Design review of a minibinder against the flagellar protein YvyF

The binder covered a patch of helices and loops on YvyF, a flagellar protein from Bacillaceae, where lysines and arginines lay among aromatic and polar side chains. All structures and binding effects described here were predicted by computation, and none was measured.

Target sequence: MGEVANCPRCNGIFIKGSSVVCPNCKQKEESDFQAVYTFMRKKQNRTAVVAEIVAKTGVSEERIRQFVKQKRLHPSQFPNLDYPCEKCGTSISEGRICKGCREDITRGVAVDERNKALENRKRAAEKERVSRTYYSVEND

Starting binder sequence: SPYLGDFVMQAVDILFDEAEDIPDVTEDDFLRLYRRAFAEFPPPDEYGRFLFRVYREIRDNGLDRDDFLRRDPEFQRFMREMVRFMRENQ

The predicted pose of the binder on its target:
């Protein structure tokens, strides 16, 4: 028997088991997916942008992004479901910022500064090593 | 992923749409499209040959794709086997 919980979507009380949302909200999610897929599976709609999908199906952008994050809709098959990272503009299919930007934020400034210093030292050492190798080969 | 069936259906839809753009599509043409549609984890070609037979039956007899695929027991078996294949090769 699962625990009693409040559904995060509708705040209704339900028995929490394998799903974190109540059965009614889960059914709505499935209905929304079917509406989106029915629209997008048509050849003329395969390249639709998220705004067009919202306009034609009534399903929210948040819900559509959820389907991409869940890998229910794949950007490899629906190419305009990618969108830009809010920090750097790199195309992403989940979240608000790309993995690189998320790692930068998680690490903090002190860690980031330490990594920059290490990378500068590695680049300097690599440039010196490459220069020595180049001279040796050419002077032979 | 618990949604591999959604991926497979989307790939089949794209595959059949692309095949419709090739007049007199051959099995070899179709297998090339099939391998591209499943490129990340290419399944055995036998599944592609099966899909070619389904494609030809639908096209040659003017059948409704959605209605046929929903009702055909061999296509439903294909779906289960493909999902299993992809799950095992993740």
């Amino acid at each position: 028997m699962g625990e009693v919980a409040n559904c995060p979507r509708c705040n209704g009380i339900f028995i929490k088991g394998s799903s974190v949302v109540c059965p009614n909200c889960k059914q709505k999610e499935e209905s929304d997916f079917q509406a989106v897929y029915t629209f997008m599976r048509k050849k003329q709609n395969r390249t639709a942008v998220v705004a067009e999908i919202v306009a034609k199906t009534g399903v929210s952008e948040e819900r559509i992004r959820q389907f991409v994050k869940q890998k229910r809709l794949h950007p490899s098959q629906f190419p305009n479901l990618d969108y830009p990272c809010e920090k750097c503009g790199t195309s992403i299919s989940e979240g608000r910022i790309c993995k690189g930007c998320r790692e930068d934020i998680t690490r903090g400034v002190a860690v980031d500064e330490r990594n920059k210093a290490l990378e500068n030292r590695k680049r300097a050492a690599e440039k010196e090593r490459v220069s020595r190798t180049y001279y040796s080969v050419e002077n032979d | 992923s618990p949604y591999l069936g959604d991926f497979v259906m989307q790939a089949v839809d794209i595959l059949f749409d692309e095949a419709e753009d090739i007049p007199d599509v051959t099995e070899d043409d179709f297998l090339r499209l099939y391998r591209r549609a499943f490129a990340e984890f290419p399944p055995p070609d036998e599944y592609g040959r099966f899909l070619f037979r389904v494609y030809r039956e639908i096209r040659d007899n003017g059948l409704d794709r959605d209605d046929f695929l929903r009702r055909d027991p061999e296509f439903q078996r294909f779906m289960r086997e493909m999902v299993r294949f992809m799950r095992e090769n993740q």

The 90-residue binder met the target mainly through its first helix, with support from Tyr3 in the preceding loop and Asp66 in the fourth helix. Each round mutated the template, meaning the best design so far, and was judged against it.

Round 1. Phe7Thr, in the first helix, was predicted to bind worse. The phenylalanine had rested against the target's His74 and Gln77, with a backbone hydrogen bond to Gln77. Threonine touched and hydrogen-bonded to His74 but lost Gln77. Although binder Gln10 also gained a bond to the His74 backbone, the new polar contacts apparently could not replace the ring. The template was unchanged.

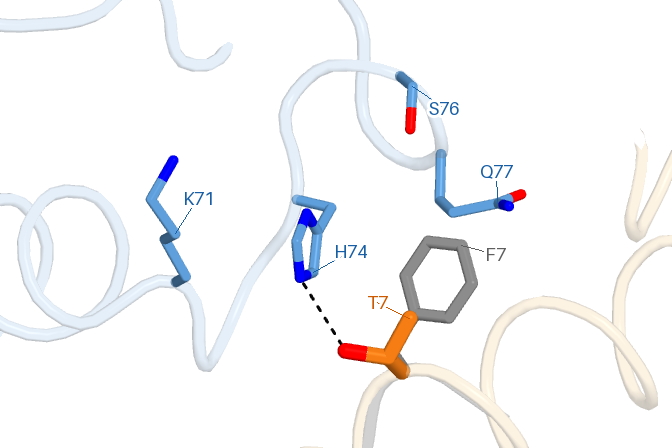
Phe7Thr near the target's His74 and Gln77, with the old side chain in gray, the new one in orange and target residues in blue. In every panel, a dashed line is a polar contact in that particular model; the text follows the consensus of the predictions, so the two can differ.

Round 2. Ile14Asp, further along the same helix, was predicted to destabilize the complex severely and was dropped. Isoleucine had lain against the target's Arg46 and Gln77, whereas the variant could not be placed reliably. An acid beside an arginine can look attractive, but this position probably needed nonpolar bulk.

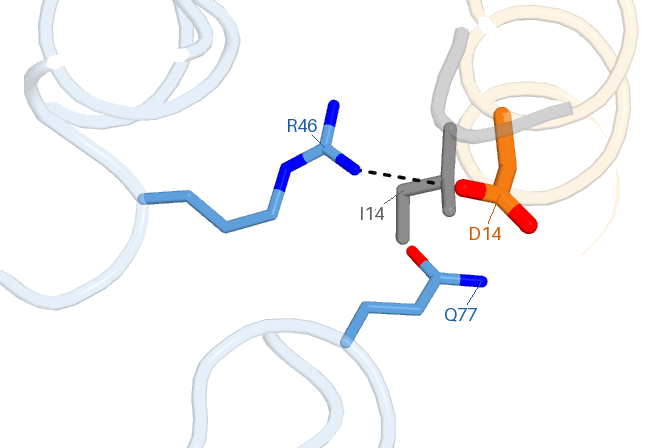
Ile14Asp beside the target's Arg46 and Gln77.

Round 3. Ser1Thr, Asp17Ser and Asp66Asn were together disfavored by the calculation. Binder Asp17 and Asp66 had formed salt bridges with the target's Arg46 and Arg41, respectively. Ser17 instead made a backbone hydrogen bond to target Lys43, Asn66 kept a hydrogen bond to Arg41, and Thr1 reached target Lys71. Binder Glu18 took over the bridge to Arg46, while Phe7 lost its bond to target Gln77. Weaker charge pairing may have contributed, but no single mutation could be blamed, and none was kept.

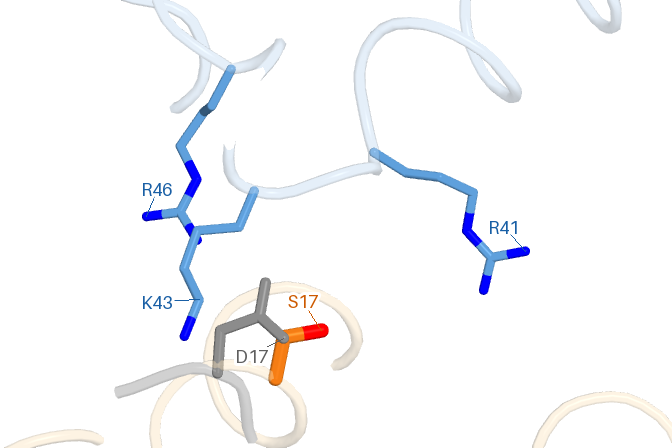
Asp17Ser among the target's Arg41, Lys43 and Arg46.

Round 4. Phe7Leu, Asp21Pro and Asp66Glu were computed to be strongly unfavorable as a set and were discarded. No dependable pose emerged. The mutations removed the ring beside the target's His74, removed the acid paired with its Lys43 and lengthened the acid paired with its Arg41. Proline might also have distorted the first helix, though these effects could not be separated.

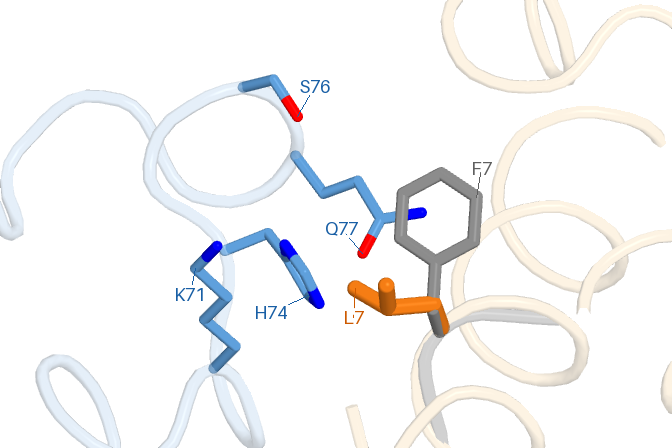
Phe7Leu near the target's His74 and Gln77, with the variant laid onto the earlier design's pose.

Round 5. Tyr34Phe, in the second helix, left predicted binding about the same. Neither residue made lasting contact with the target, so the lost hydroxyl had no evident role at the interface. The template retained tyrosine.

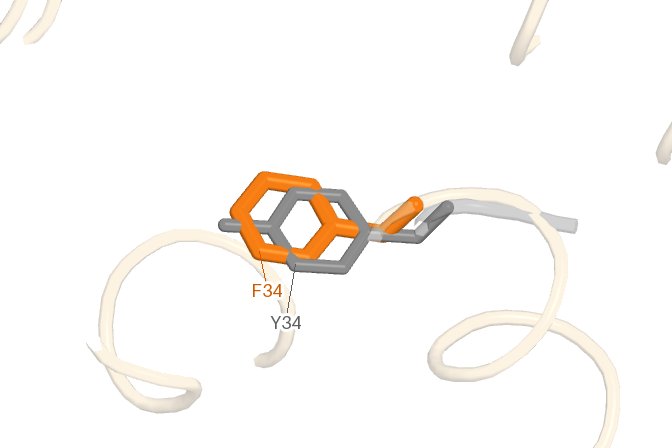
Tyr34Phe, with no target residue close enough to be drawn.

Round 6. Phe7Met was predicted to destabilize the complex, and its pose was uncertain. Methionine preserved hydrophobic character but replaced the flat ring against the target's His74 and Gln77 with a flexible chain. Together with the threonine result, this suggested that the ring's shape mattered. Phe7 stayed.

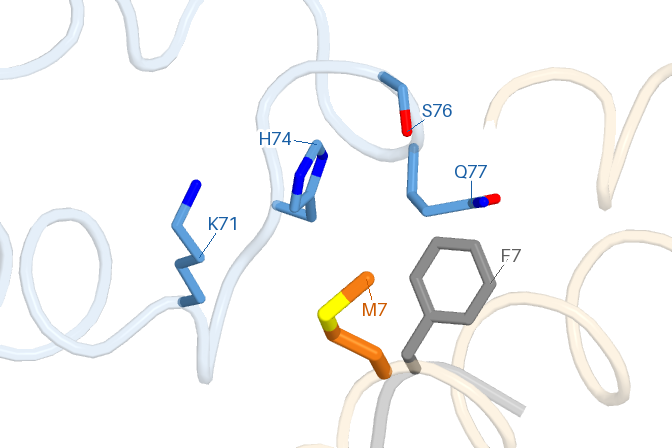
Phe7Met beside the target's His74 and Gln77.

Round 7. The calculation disfavored Gln10Arg, in the middle of the first helix. Glutamine had sat against the target's Tyr37, Gln77 and Phe78 and hydrogen-bonded to the backbone of its Arg72. The variant had no trustworthy pose and was set aside. A positive charge plausibly suited this aromatic site poorly, especially with target arginines nearby.

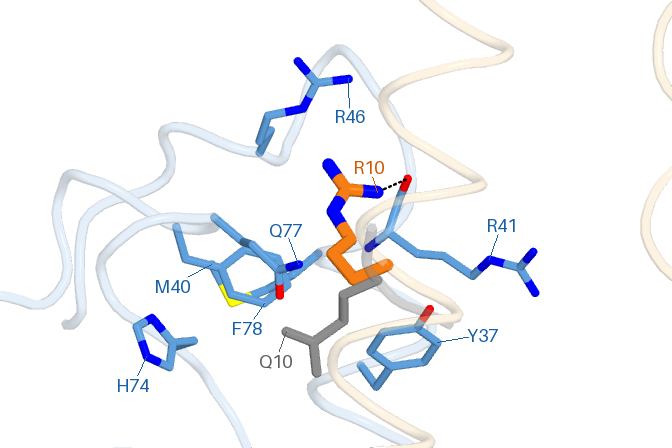
Gln10Arg among the target's Tyr37, Arg41, Gln77 and Phe78.

Round 8. With Asp6Arg, Asp17Trp and Asp66Tyr, the design was predicted to bind far worse. The aspartates had paired with the target's Arg72, Arg46 and Arg41, in that order, and the variant found no convincing placement. Losing those acids while adding a positive charge and bulky rings probably mismatched the basic surface, although the individual costs were unknown. The template stood.

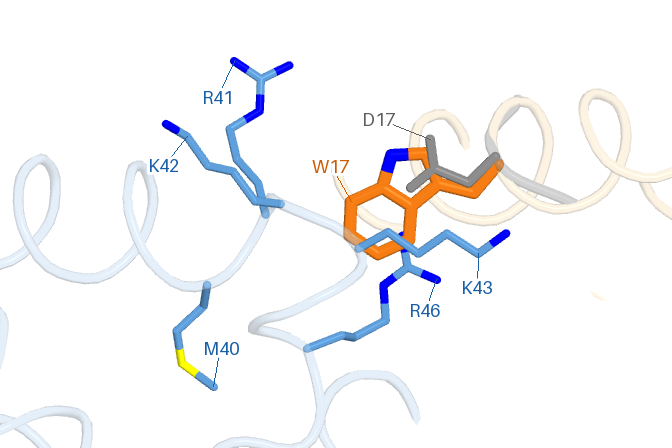
Asp17Trp near the target's Arg41, Lys43 and Arg46, with the variant laid onto the earlier design's pose.

Round 9. Met9Arg, in the first helix, made little difference to predicted binding and was not adopted. Methionine had only grazed the target's Tyr37. Arginine brought a like charge near target Arg41, and hydrogen bonds were lost from binder Gln10 to the target's Arg72 backbone and from binder Asp13 to Tyr37. The contacts did not explain why this cost so little.

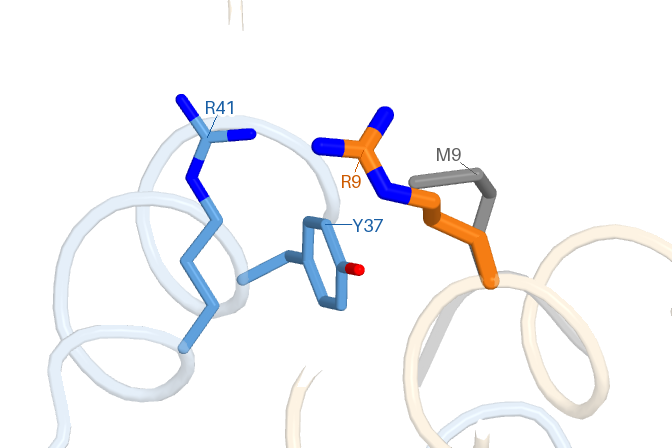
Met9Arg beside the target's Tyr37 and Arg41.

Round 10. Asp17Gln was predicted to stabilize the complex and became the template. Aspartate had leaned on the target's Lys43 and formed a salt bridge with Arg46. Glutamine kept the Lys43 contact and exchanged the bridge for a hydrogen bond to the backbone of target Arg41. Its extra length and its amide, which can donate a hydrogen bond, probably served better here than a charge.

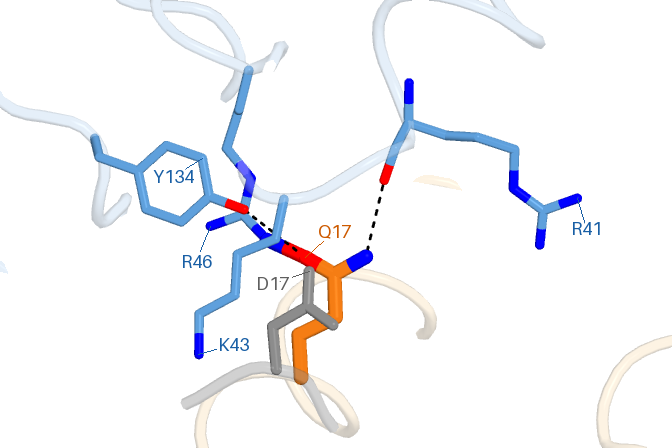
Asp17Gln among the target's Arg41, Lys43 and Arg46.

Round 11. Gln10Phe, Ala11Ser and Glu40Arg were jointly computed to be favorable, and all entered the template. Gln10 had touched the target's Tyr37 and Phe78 and bonded to its Arg72 backbone. Phe10 gave up that bond but nestled among Phe33, Tyr37, Met40, Arg41, Leu73 and Phe78, a largely hydrophobic pocket. Ser11 hydrogen-bonded to target Gln77, which alanine had only brushed. In a binder loop, Arg40 lay against and bonded to target His74, where glutamate had made no stable contact. Binder Asp13 also settled against Arg41. Filling the pocket was a plausible source of the gain, but this round did not isolate it.

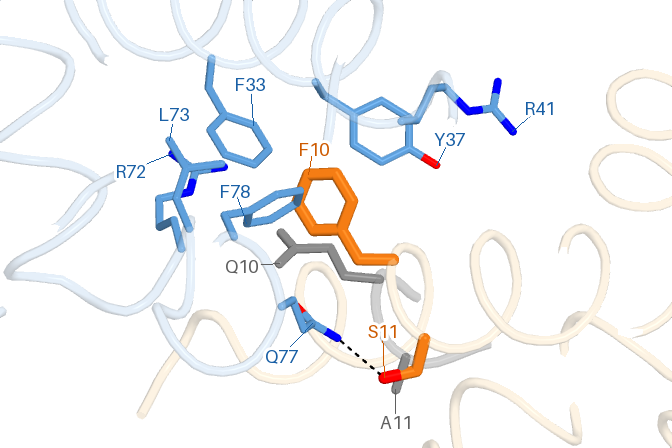
Gln10Phe and Ala11Ser among the target's Phe33, Tyr37, Leu73, Gln77 and Phe78.

Round 12. Phe7Thr, Ile14Asp and Arg40Met were strongly disfavored by the calculation and were not carried forward. The replaced residues had contacted the target's His74, Gln77 and Arg46, and the variant's position could not be established. The first two mutations had each been unfavorable alone, so the result said little about methionine at binder position 40.

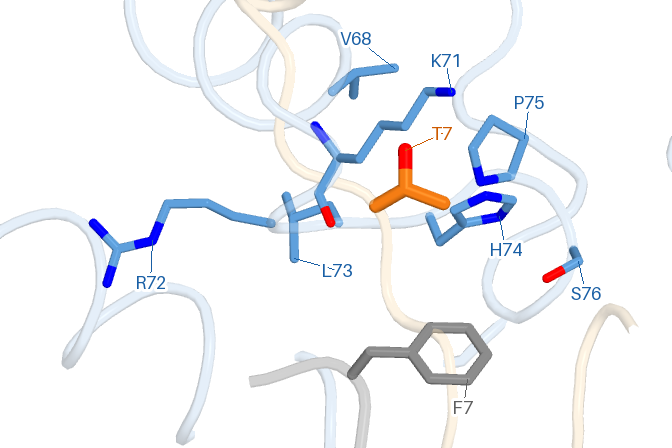
Phe7Thr near the target's Lys71 and His74, with the variant laid onto the earlier design's pose.

Round 13. Ile14Phe was predicted to bind better and gave the next template. Isoleucine had touched the target's Arg46 and Gln77, while phenylalanine spread across Arg41, Lys43, Arg46 and Phe78. Binder Gln17 traded a hydrogen bond it had by then formed with Arg46 for one to the Lys43 backbone. The ring probably benefited from Phe78 and the long carbon stems of the basic residues, consistent with the poor showing of aspartate here.

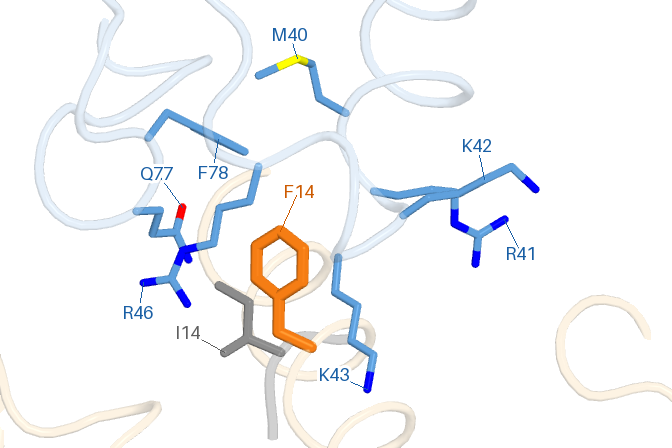
Ile14Phe among the target's Arg41, Lys43, Arg46 and Phe78.

Round 14. Asp21Trp, at the far end of the first helix, was computed to be unfavorable. The salt bridge to the target's Lys43 disappeared, and tryptophan found no consistent partner. Binder Glu18 came against Lys43 while Gln17 ceased to lie against it. The ring apparently offered nothing in return for the lost charge pair, and Asp21 remained.

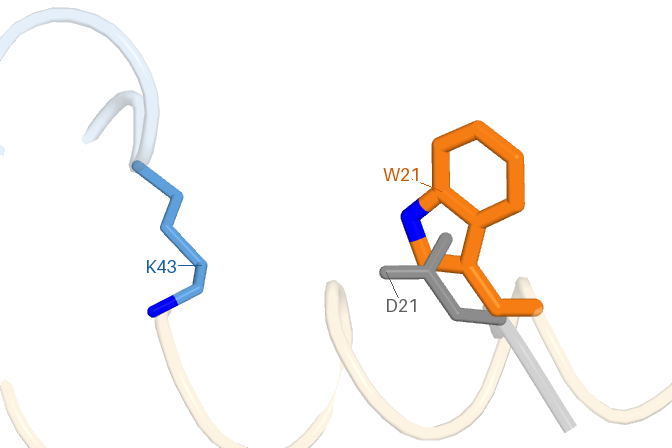
Asp21Trp near the target's Lys43.

Round 15. Phe14Ile, Gln17Asp and Arg40Glu, all returns to starting residues, were predicted to destabilize the complex. Ile14 fell back to the target's Arg46 and Gln77, Asp17 regained its Arg46 salt bridge at the expense of the backbone bonds, and Glu40 scarcely reached target His74. Binder Arg65 no longer sat close to the like charge of target Arg41, but that relief was evidently insufficient. The result agreed with rounds 10 and 13, and the template was kept.

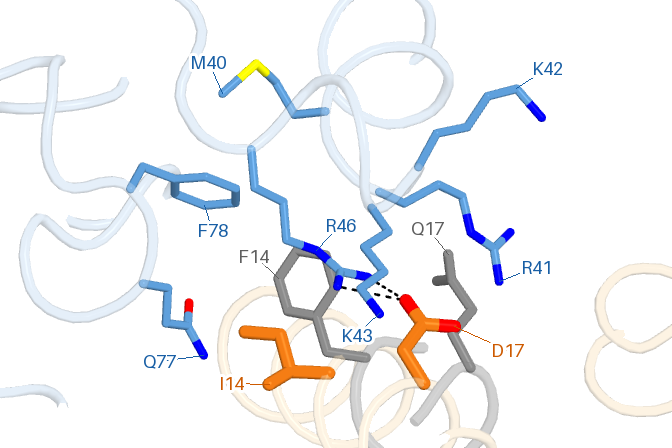
Phe14Ile and Gln17Asp among the target's Arg41, Lys43, Arg46 and Phe78.

Round 16. Asp6Glu, early in the first helix, was computed to be roughly neutral. Both acids rested against the target's Phe33 and formed a salt bridge with its Arg72, so the site seemed to accept either length. The template kept aspartate.

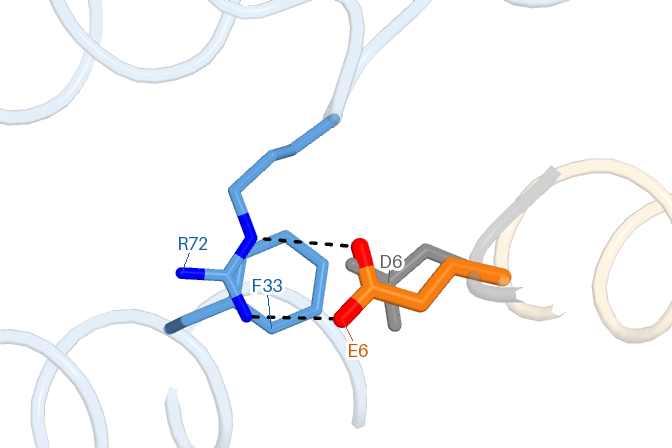
Asp6Glu beside the target's Phe33 and Arg72.

Round 17. Arg40Asn produced no clear change in predicted binding, and arginine stayed. Asparagine lost the hydrogen bond and packing with the target's His74 and only skimmed its Ser76. That suggested the loop contact was dispensable, and that the gain in round 11 came mainly from the helix mutations.

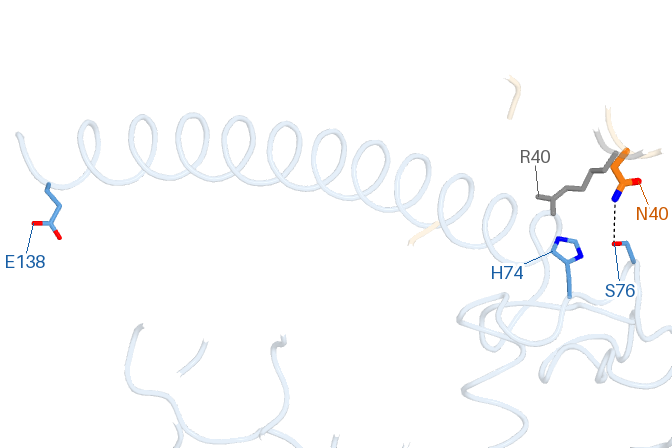
Arg40Asn near the target's His74 and Ser76.

Round 18. The Phe10Leu variant was predicted to bind worse and was not kept. Leucine still touched the target's Tyr37, Arg41 and Phe78 but no longer reached its Phe33, Met40 or Leu73. This single mutation supported the inference that the pocket rewarded a ring large enough to fill it, beyond hydrophobicity alone.

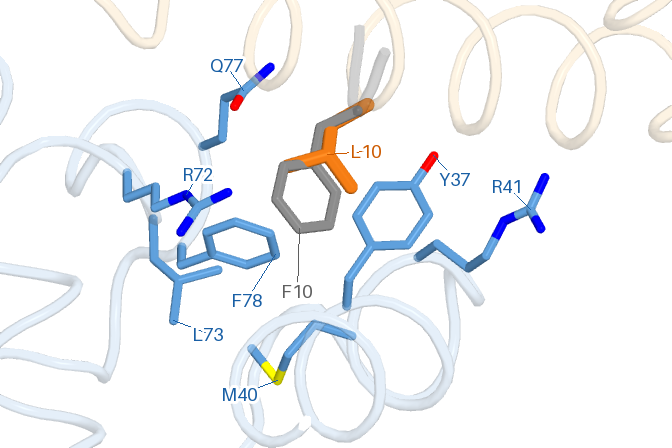
Phe10Leu among the target's Tyr37, Met40, Leu73 and Phe78.

Round 19. Gln17Tyr was disfavored by the calculation, leaving the template as it was. Glutamine had hydrogen-bonded to the backbone of the target's Arg41 and Lys43 and lain along Lys42 and Lys43. Tyrosine retained only the Lys42 contact, and binder Phe14 also lost touch with Lys43. The rigid ring probably could not reproduce the amide's bonding geometry.

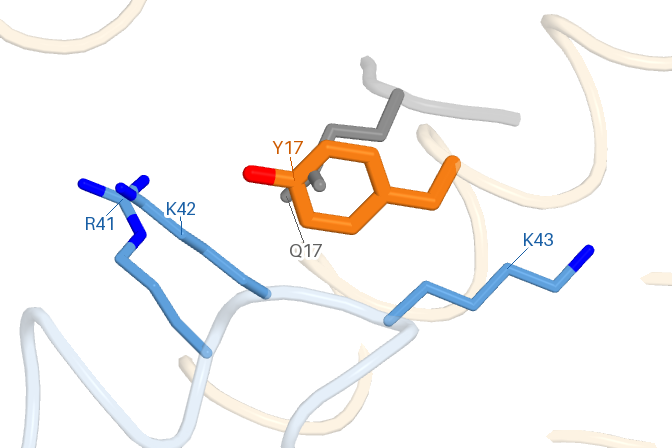
Gln17Tyr beside the target's Arg41, Lys42 and Lys43.

The best design was the template from round 13, carrying Gln10Phe, Ala11Ser, Ile14Phe, Asp17Gln and Glu40Arg. It was predicted to bind far better than the starting design, with a confidently modelled interface.

Final binder sequence: SPYLGDFVMFSVDFLFQEAEDIPDVTEDDFLRLYRRAFARFPPPDEYGRFLFRVYREIRDNGLDRDDFLRRDPEFQRFMREMVRFMRENQ

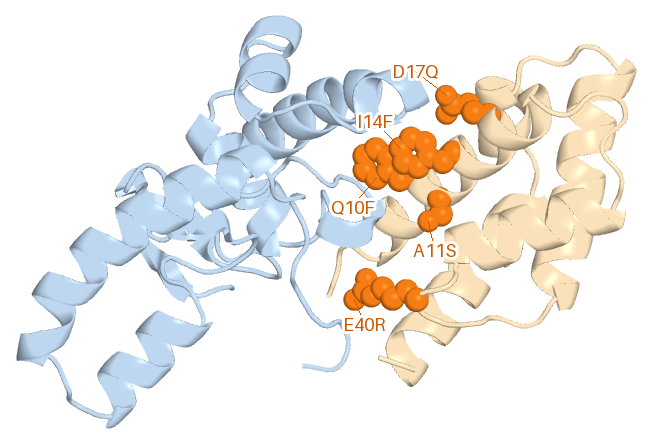
The whole final complex, with the target in pale blue, the binder in pale orange and the side chains that differ from the start as orange spheres.

Overall, the predictions favored a stripe of aromatic rings along the binder's first helix: Phe7 against the target's His74 and Gln77, Phe10 in the pocket lined by Phe33, Tyr37, Met40, Leu73 and Phe78, and Phe14 between Phe78 and the basic residues Arg41, Lys43 and Arg46. At binder position 17 they favored glutamine, whose amide reached the target backbone. Ser11 added a hydrogen bond to target Gln77, though it was never tested alone.

Around this core, the favored designs kept acids facing the target's positive charges: aspartate or glutamate at position 6 for Arg72, Asp21 for Lys43, and Asp13 and Asp66 for Arg41. Of these, only Asp21 was shown by a single mutation to matter for predicted binding. Binder positions 9, 34 and 40 tolerated the single mutations tried. The predictions argued against replacing the phenylalanines with smaller or more flexible side chains, placing arginine at position 10 or aspartate at position 14, putting bulky rings at positions 17 and 21, and removing several acids at once.